Mutations in a minibinder against a Cellulomonas hominis DUF4325 protein

The binder covered a surface of the DUF4325 domain-containing protein from Cellulomonas hominis made of one side of a helix and the neighboring loops, with hydrophobic side chains set among polar and acidic ones. All structures and binding effects described here were computed, and none was measured.

Target sequence: MMISLIDETGPFAENKERAKSLRTRSILPAVKRGEDVTLDFDGVYLTTQSFVHALVATAIRDYDGLDHLVFKNCDPNVRSIIEIVVSYCQENWGEGVQTPEV

Starting binder, 67 residues: SRKVTREEFKEMTKDLYNSLVKLAKELIKEIKEVEGNEEFKKLEEDLIEALKIVLDDLSWLAIIYNQ

The two are predicted to dock like this:
């Protein structure tokens, strides 16, 4: 499935309640089914760590869902925020245990 | 999907922090160039919103870098 974040947030992806809605309505159901979710950031200029964390942390930490998350069209600073949040989620997952490679 | 090392993580956060500091300085300059000009009020509002987001991310990056 594909989610165009510009349609959900406009150019500034920062509203945590919007992220939680997308997580509950779309991301977690798809990850639980073993389906890929494409998160398209085309047109998004900036995001906050709290938006990205609300969007993806449960899928990564609780459902081992990172391999089902595809991030597309990320500007450099947006990409960097995402990479750091993802790494933060993985670092806290199972303390000292390597993430599975799939 | 590869786990980054603690050193790689610190380098990534430092690099983004420096990039966002540079962006914040550019945004402040642009805001000052248009402030008080009604023709550019919408642009001023967008620049201020962008600056708020950048400053929020900088605050977070400073916290996690020191962990």
């Amino acid at each position: 499935m594909m989610i165009s974040l510009i349609d959900e947030t406009g150019p500034f992806a920062e509203n945590k309640e919007r992220a939680k809605s997308l997580r509950t309505r779309s991301i977690l159901p798809a990850v639980k089914r073993g389906e890929d979710v494409t998160l398209d950031f085309d047109g998004v200029y900036l995001t906050t760590q709290s938006f990205v964390h609300a969007l993806v942390a449960t899928a990564i930490r609780d459902y081992d869902g990172l391999d089902h998350l595809v991030f597309k069209n990320c500007d450099p600073n947006v990409r960097s925020i995402i990479e750091i949040v993802v790494s933060y989620c993985q670092e806290n997952w199972g303390e000292g245990v390597q993430t599975p490679e799939v | 999907s590869r786990k980054v090392t603690r050193e790689e993580f610190k380098e990534m956060t430092k690099d983004l922090y420096n990039s966002l500091v540079k962006l914040a300085k550019e945004l402040i300059k642009e805001i000052k160039e248009v402030e008080g000009n009604e023709e550019f009020k919408k642009l001023e509002e967008d620049l201020i919103e962008a600056l708020k987001i950048v400053l929020d991310d900088l605050s977070w990056l400073a916290i996690i870098y020191n962990q």

In the starting model, the binder's first helix lay along the target helix, with F9, M12, L16, S19 and L20 meeting the target between N77 and S87. From the second helix, E49, A50, I53 and V54 covered the target loops around F12 and L46, while D57, W60 and I64 continued across the target's Q49, I81, V85 and Y88. Each mutant was made from the best design so far and compared with it.

S1Q left predicted affinity about the same. The binder's N-terminal serine had only grazed the target's L66, T99 and E101, and glutamine found no lasting partner, so there was apparently little to lose. The starting design was kept.

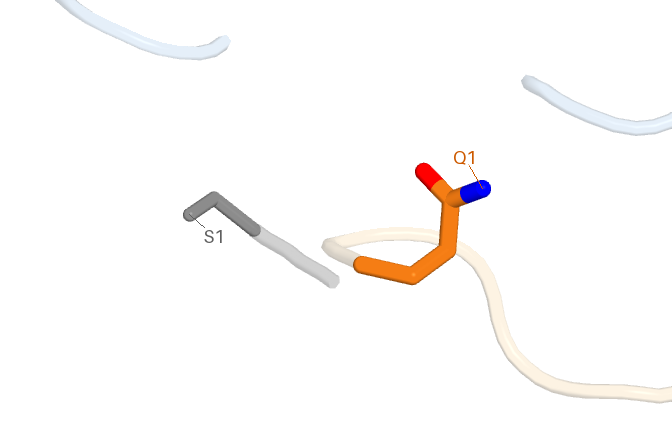
S1Q, with the old binder laid onto the new pose and no target residue near enough to draw; close-ups show the old side chain in gray, the new one in orange and target residues in blue. In every panel, a dashed line is a polar contact in that particular model; the text counts only contacts that most of the models share.

I64R ranked worse. Near the end of the second helix, isoleucine had rested against the target's Y88. Arginine kept that contact and added a hydrogen bond to the tyrosine, but the binder's W60 lost its contact with the target's V85. The new bond may not have made up for poorer hydrophobic packing nearby.

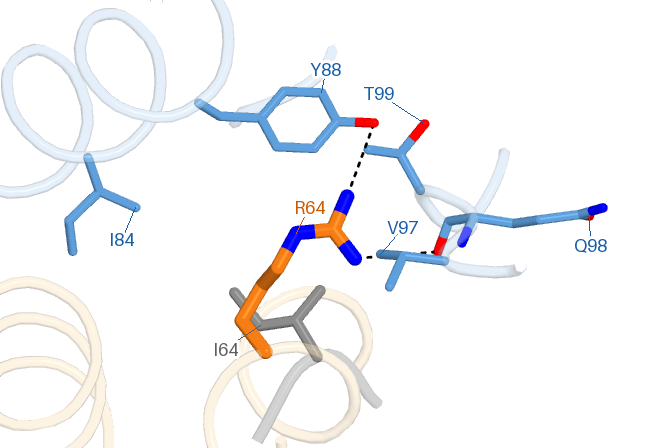
I64R with target residues I84, Y88, V97, Q98 and T99.

E49R+D57N raised predicted affinity and became the best design so far. In the second helix, E49 had lain against the target's F12, close to the like charge of E14. Arginine stayed on F12 and formed a salt bridge with E14. D57 had touched the target's I81 and hydrogen-bonded to the Q49 backbone; asparagine gave up I81 but bonded to the backbone of both T47 and Q49, plausibly because an amide can donate as well as accept. The binder's K3 also gained a salt bridge to the target's E91. Either mutation, or both, could have supplied the gain.

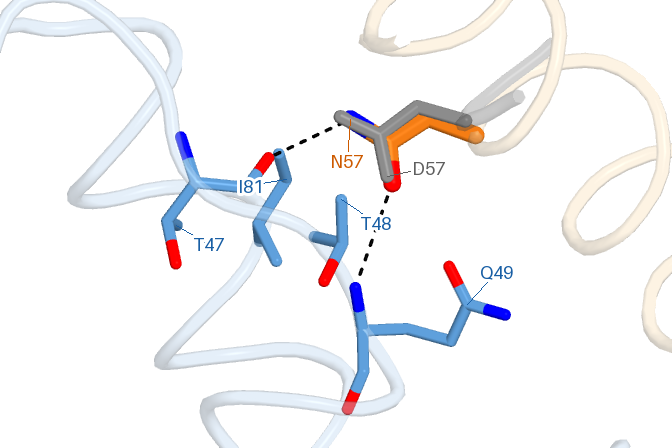
D57N with target residues T47, T48, Q49 and I81.

T13V was computed to be favorable. Threonine in the first helix had scarcely reached the target's I84, whereas valine packed against it. Exchanging a hydroxyl for a methyl group keeps the shape and probably suited this hydrophobic neighbor better. The binder's S1 also picked up a hydrogen bond to the target's D67. The best design so far now carried T13V+E49R+D57N.

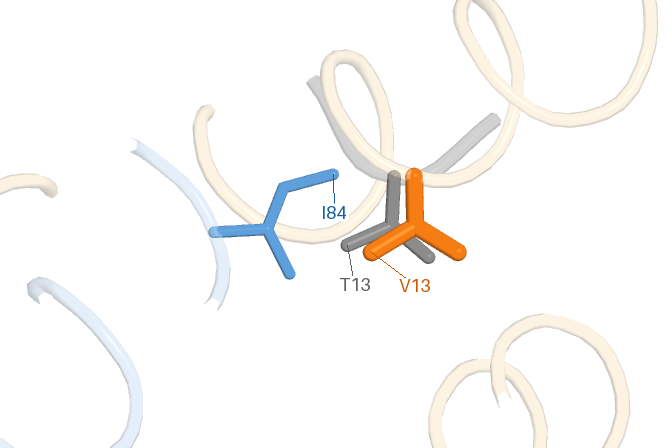
T13V with the target's I84.

With R6I, predicted affinity was far lower. R6, early in the first helix, had lain against the target's W93, and the mutant could not be placed on the target with confidence. Arginine can rest its long chain and flat, charged tip on an aromatic ring, which may be what isoleucine failed to replace.

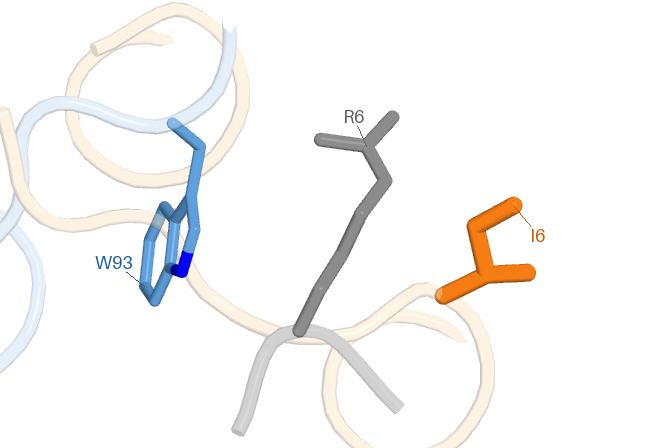
R6I laid onto the earlier design's pose, with the target's W93.

V4I+N18E ranked about the same and was not carried forward. In the binder's N-terminal loop, V4 had brushed the target's S87, E91 and W93, and the larger isoleucine settled against W93. Position 18, in the first helix, had no regular target contact as either residue. Elsewhere, binder S1 lost its bond to target D67, and binder A50 lost a contact it had by then made with target Y45.

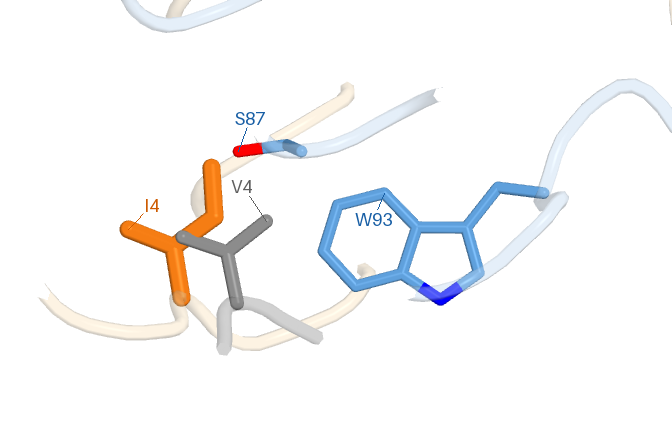
V4I, from the double mutant, with target residues S87 and W93.

V4I alone also made no appreciable difference to predicted affinity. Isoleucine again reached the target's W93, and the same S1 and A50 contacts disappeared. The extra packing thus brought no net benefit, and N18E appeared to have contributed little to the preceding mutant.

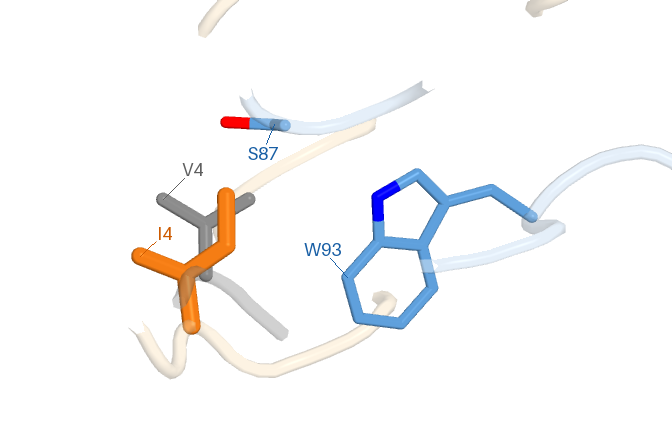
V4I as a single mutation, with target residues S87 and W93.

R2K+L43E was computed to be neutral. Loop position 2 only skimmed the target's Q90 with either basic side chain, and position 43 in the second helix stayed clear of the target. The binder's S1 and A50 again lost their contacts with D67 and Y45, which suggested that these were dispensable.

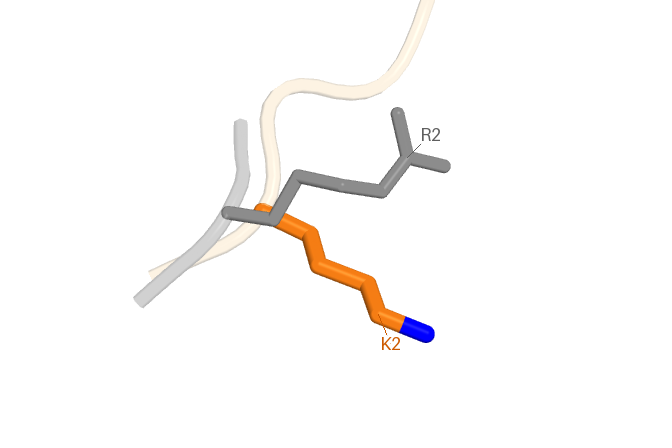
R2K, with no target residue close enough to be drawn.

R6F ranked far worse. Replacing the arginine that lay on the target's W93 again left no reliable model of the complex. An aromatic ring served no better than isoleucine, so hydrophobic bulk did not seem sufficient here; arginine's charge, reach or flexibility may have mattered.

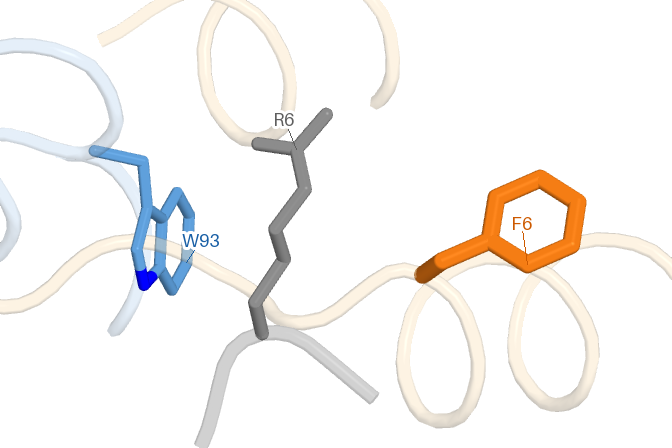
R6F laid onto the earlier design's pose, with the target's W93.

K3E+E44R lowered predicted affinity. The binder's K3 now made only passing contact with the target's Q90 and E91, and glutamate in its place just grazed E95. Position 44, in the second helix, had no stable target partner before or after, and the S1 bond to target D67 was lost. An acid near the target's glutamates could have been repelled, although E44R was not tested separately.

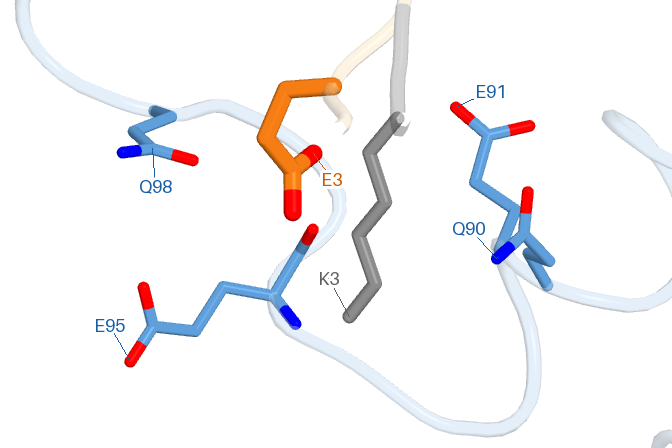
K3E with target residues Q90, E91, E95 and Q98.

F9A was computed to be unfavorable. From the first helix, phenylalanine had spanned the target's I84, S87 and W93, while alanine retained only W93. The binder's K10 and V13 came into contact with W93, and A50 left the target's Y45. The rearrangement apparently did not compensate for removing a large ring from the target helix.

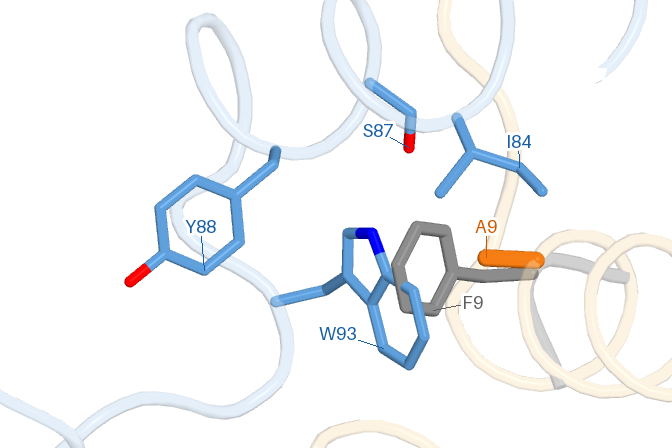
F9A with target residues I84, S87, Y88 and W93.

For V4I+L16Q, predicted affinity was essentially unchanged. L16, midway along the first helix, had packed against the target's N77, S80, I81 and I84. Glutamine stayed against S80 and I84 and hydrogen-bonded to N77 and S80, while the binder's N57 and L61 took up contacts with I81 and I84, respectively. This time I4 only brushed the target, and the S1 bond to D67 and A50 contact with Y45 were absent. Polar bonds seemed able to substitute for some of leucine's packing, but the mutant was not kept.

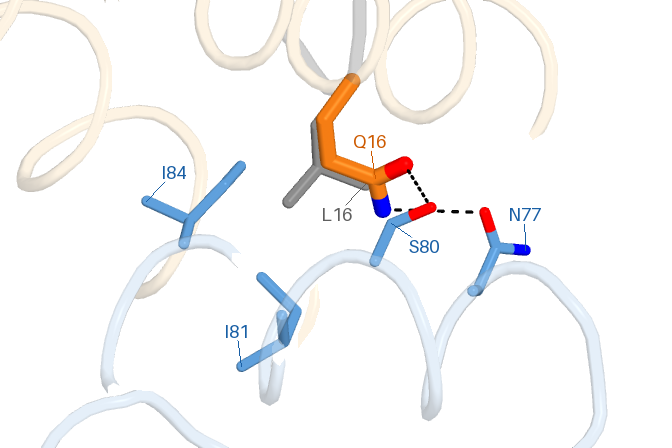
L16Q with target residues N77, S80, I81 and I84.

S19T+W60F ranked worse. In the first helix, S19 had hydrogen-bonded to the target's N77; threonine hardly met it, and the binder's L20 lost contact with it too. In the second helix, phenylalanine kept tryptophan's contacts with the target's Q49 and I84 but fell short of V85. The binder's N57 gained a contact with I81, while S1 and A50 lost D67 and Y45. Either the branched residue at 19 or the smaller ring at 60 could have been responsible.

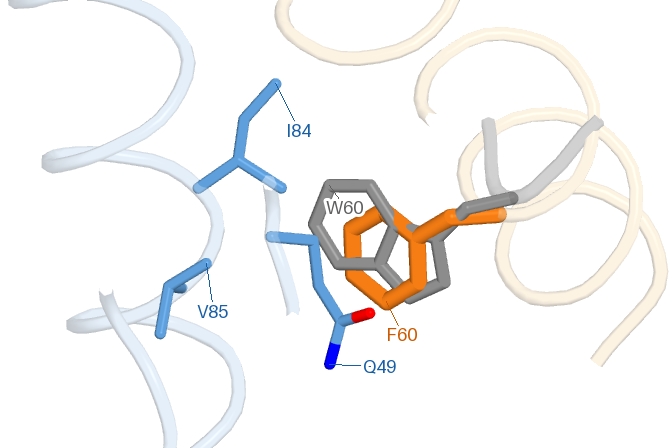
W60F with target residues Q49, I84 and V85.

Predicted affinity was lower for R6L+L20T. Both mutations lay in the first helix, where L6 scarcely reached the target's W93 and T20 scarcely reached N77, residues their predecessors had packed against. The binder's L16 and S19 also let go of N77, and A50 of Y45. The helix seemed to have loosened at both ends of its contact, although the contacts did not explain why this mutant suffered less than R6I or R6F.

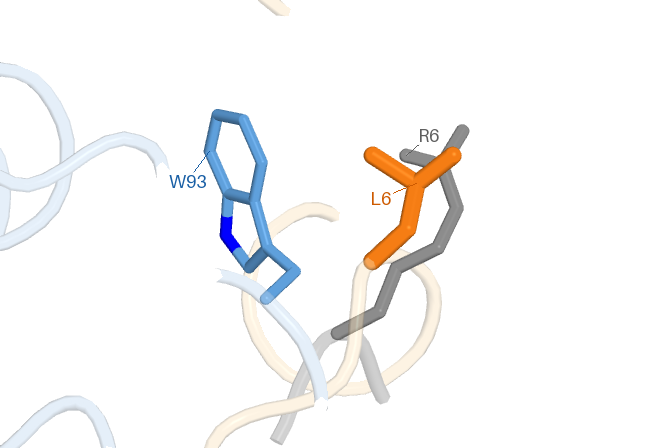
R6L with the target's W93.

K3H+L20H was computed to be strongly unfavorable. H3 still skimmed the target's E91, and H20 lay against N77 as leucine had. The binder's W60 gained a contact with target I81, and the losses, S1 with D67 and A50 with Y45, had also occurred in neutral mutants. The contacts therefore did not account for so large a drop.

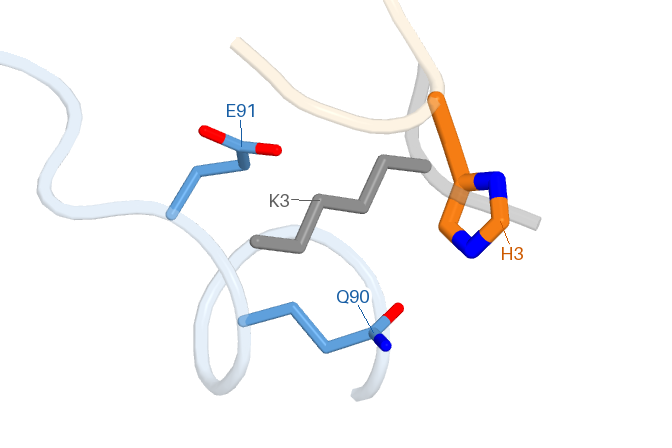
K3H with target residues Q90 and E91.

S1V+L16R ranked much worse. Valine kept the N-terminus against the target's L66 but could not bond to D67. Arginine retained S80 and I84 while losing N77 and I81, and the binder's S19 lost its bond to N77. As with L16Q, the binder's N57 and L61 met I81 and I84, and A50 left Y45. Glutamine had been tolerated at 16, so arginine's length and charge were plausible causes, though S1V could have contributed.

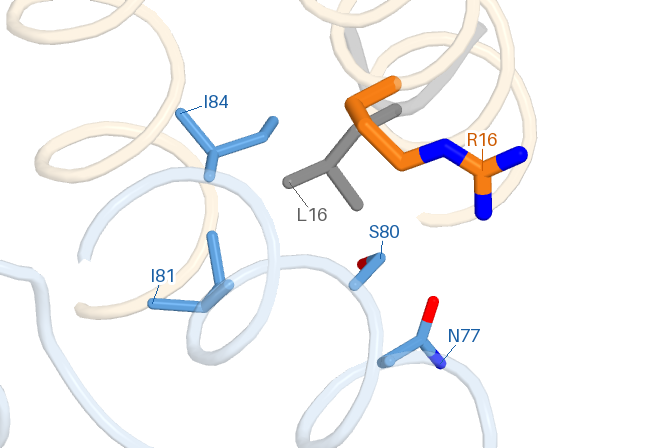
L16R with target residues N77, S80, I81 and I84.

L20F+L27N gave much lower predicted affinity, with no dependable placement on the target. Both leucines belonged to the first helix, L20 resting on the target's N77 and L27 just reaching Y45. A ring at 20 may have fitted poorly, or a polar residue at 27 may have disturbed the binder's own packing.

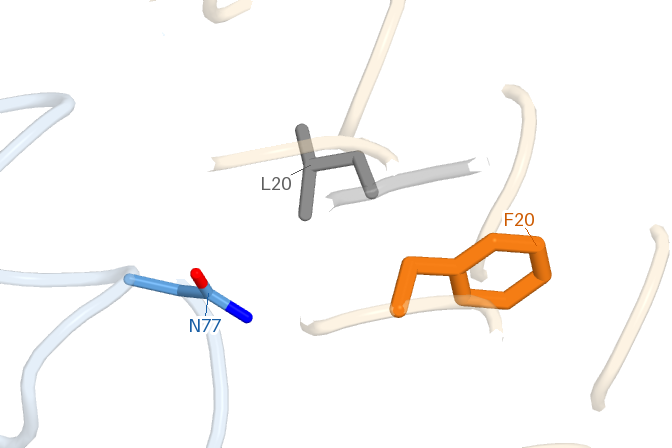
L20F laid onto the earlier design's pose, with the target's N77.

S1L+I53T was computed to be highly unfavorable. Leucine shifted the N-terminus from the target's L66 and D67 to E83 and V86. In the second helix, I53 had packed among the target's F12, E14, L46 and T48; threonine hydrogen-bonded to E14 but kept only the packing on L46. Losing hydrophobic cover over these loops was a likely cost, although the two mutations were not separated.

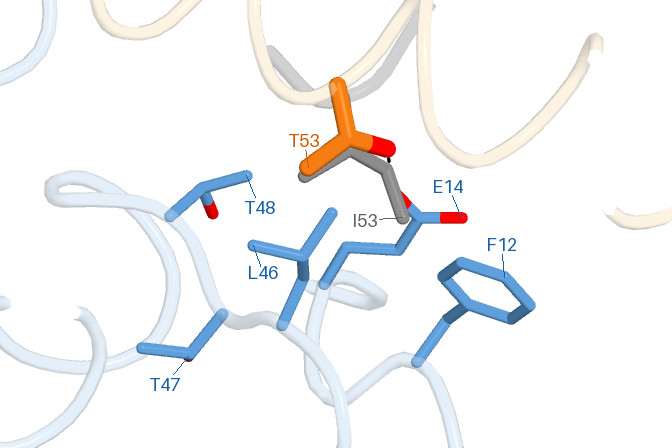
I53T with target residues F12, E14, L46, T47 and T48.

L27E+N57E ranked far worse, and the complex could not be modelled confidently. The binder's L27 had lightly touched the target's Y45, and N57 had bonded to the backbone of T47 and Q49. Glutamate is longer than asparagine and normally cannot donate a hydrogen bond, so it may have mismatched that backbone. A charge at 27 could also have unsettled the binder's fold.

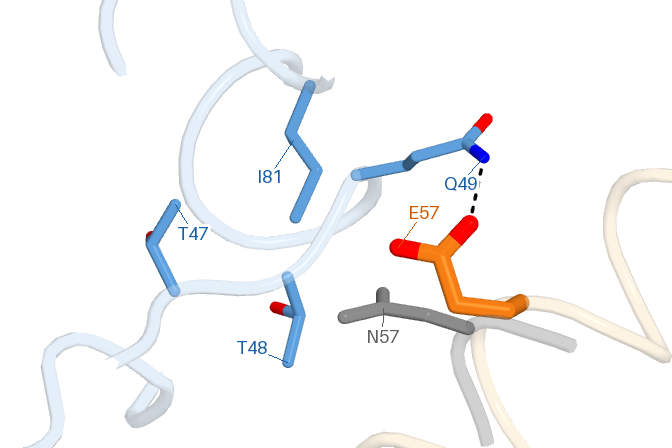
N57E with target residues T47, T48, Q49 and I81.

The best design overall carried T13V+E49R+D57N. It ranked far better than the start, and its interface was predicted with confidence.

Final binder: SRKVTREEFKEMVKDLYNSLVKLAKELIKEIKEVEGNEEFKKLEEDLIRALKIVLDNLSWLAIIYNQ

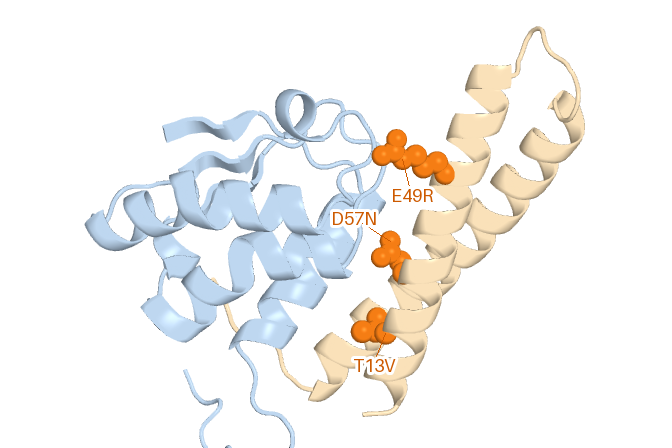
The whole final complex, with the target in pale blue, the binder in pale orange and the side chains that differ from the start as orange spheres.

Against this target, the predictions favored hydrophobic cover of the helix around I84, supplied by the binder's F9, M12, V13, L16 and W60, and of the F12 and L46 loops, supplied by A50, I53 and V54. Glutamine was an acceptable alternative at 16. Among polar contacts, they favored arginine at 49 opposite the target's E14 together with asparagine at 57 against the T47 and Q49 backbone. They also supported keeping arginine at 6 on the target's W93, serine and leucine at 19 and 20 beside N77, and isoleucine rather than arginine at 64.

The clearest changes to avoid, according to the predictions, were hydrophobic replacements for R6 and trimming F9 to alanine. Evidence from paired mutations also argued against arginine at 16, threonine at 53, glutamate at 57, a smaller ring at 60, polar residues at 27 and the replacements tried for K3, S19 and L20. Binder positions 2, 4, 18 and 43 tolerated the changes tried, and an added contact or hydrogen bond did not by itself mean higher predicted affinity.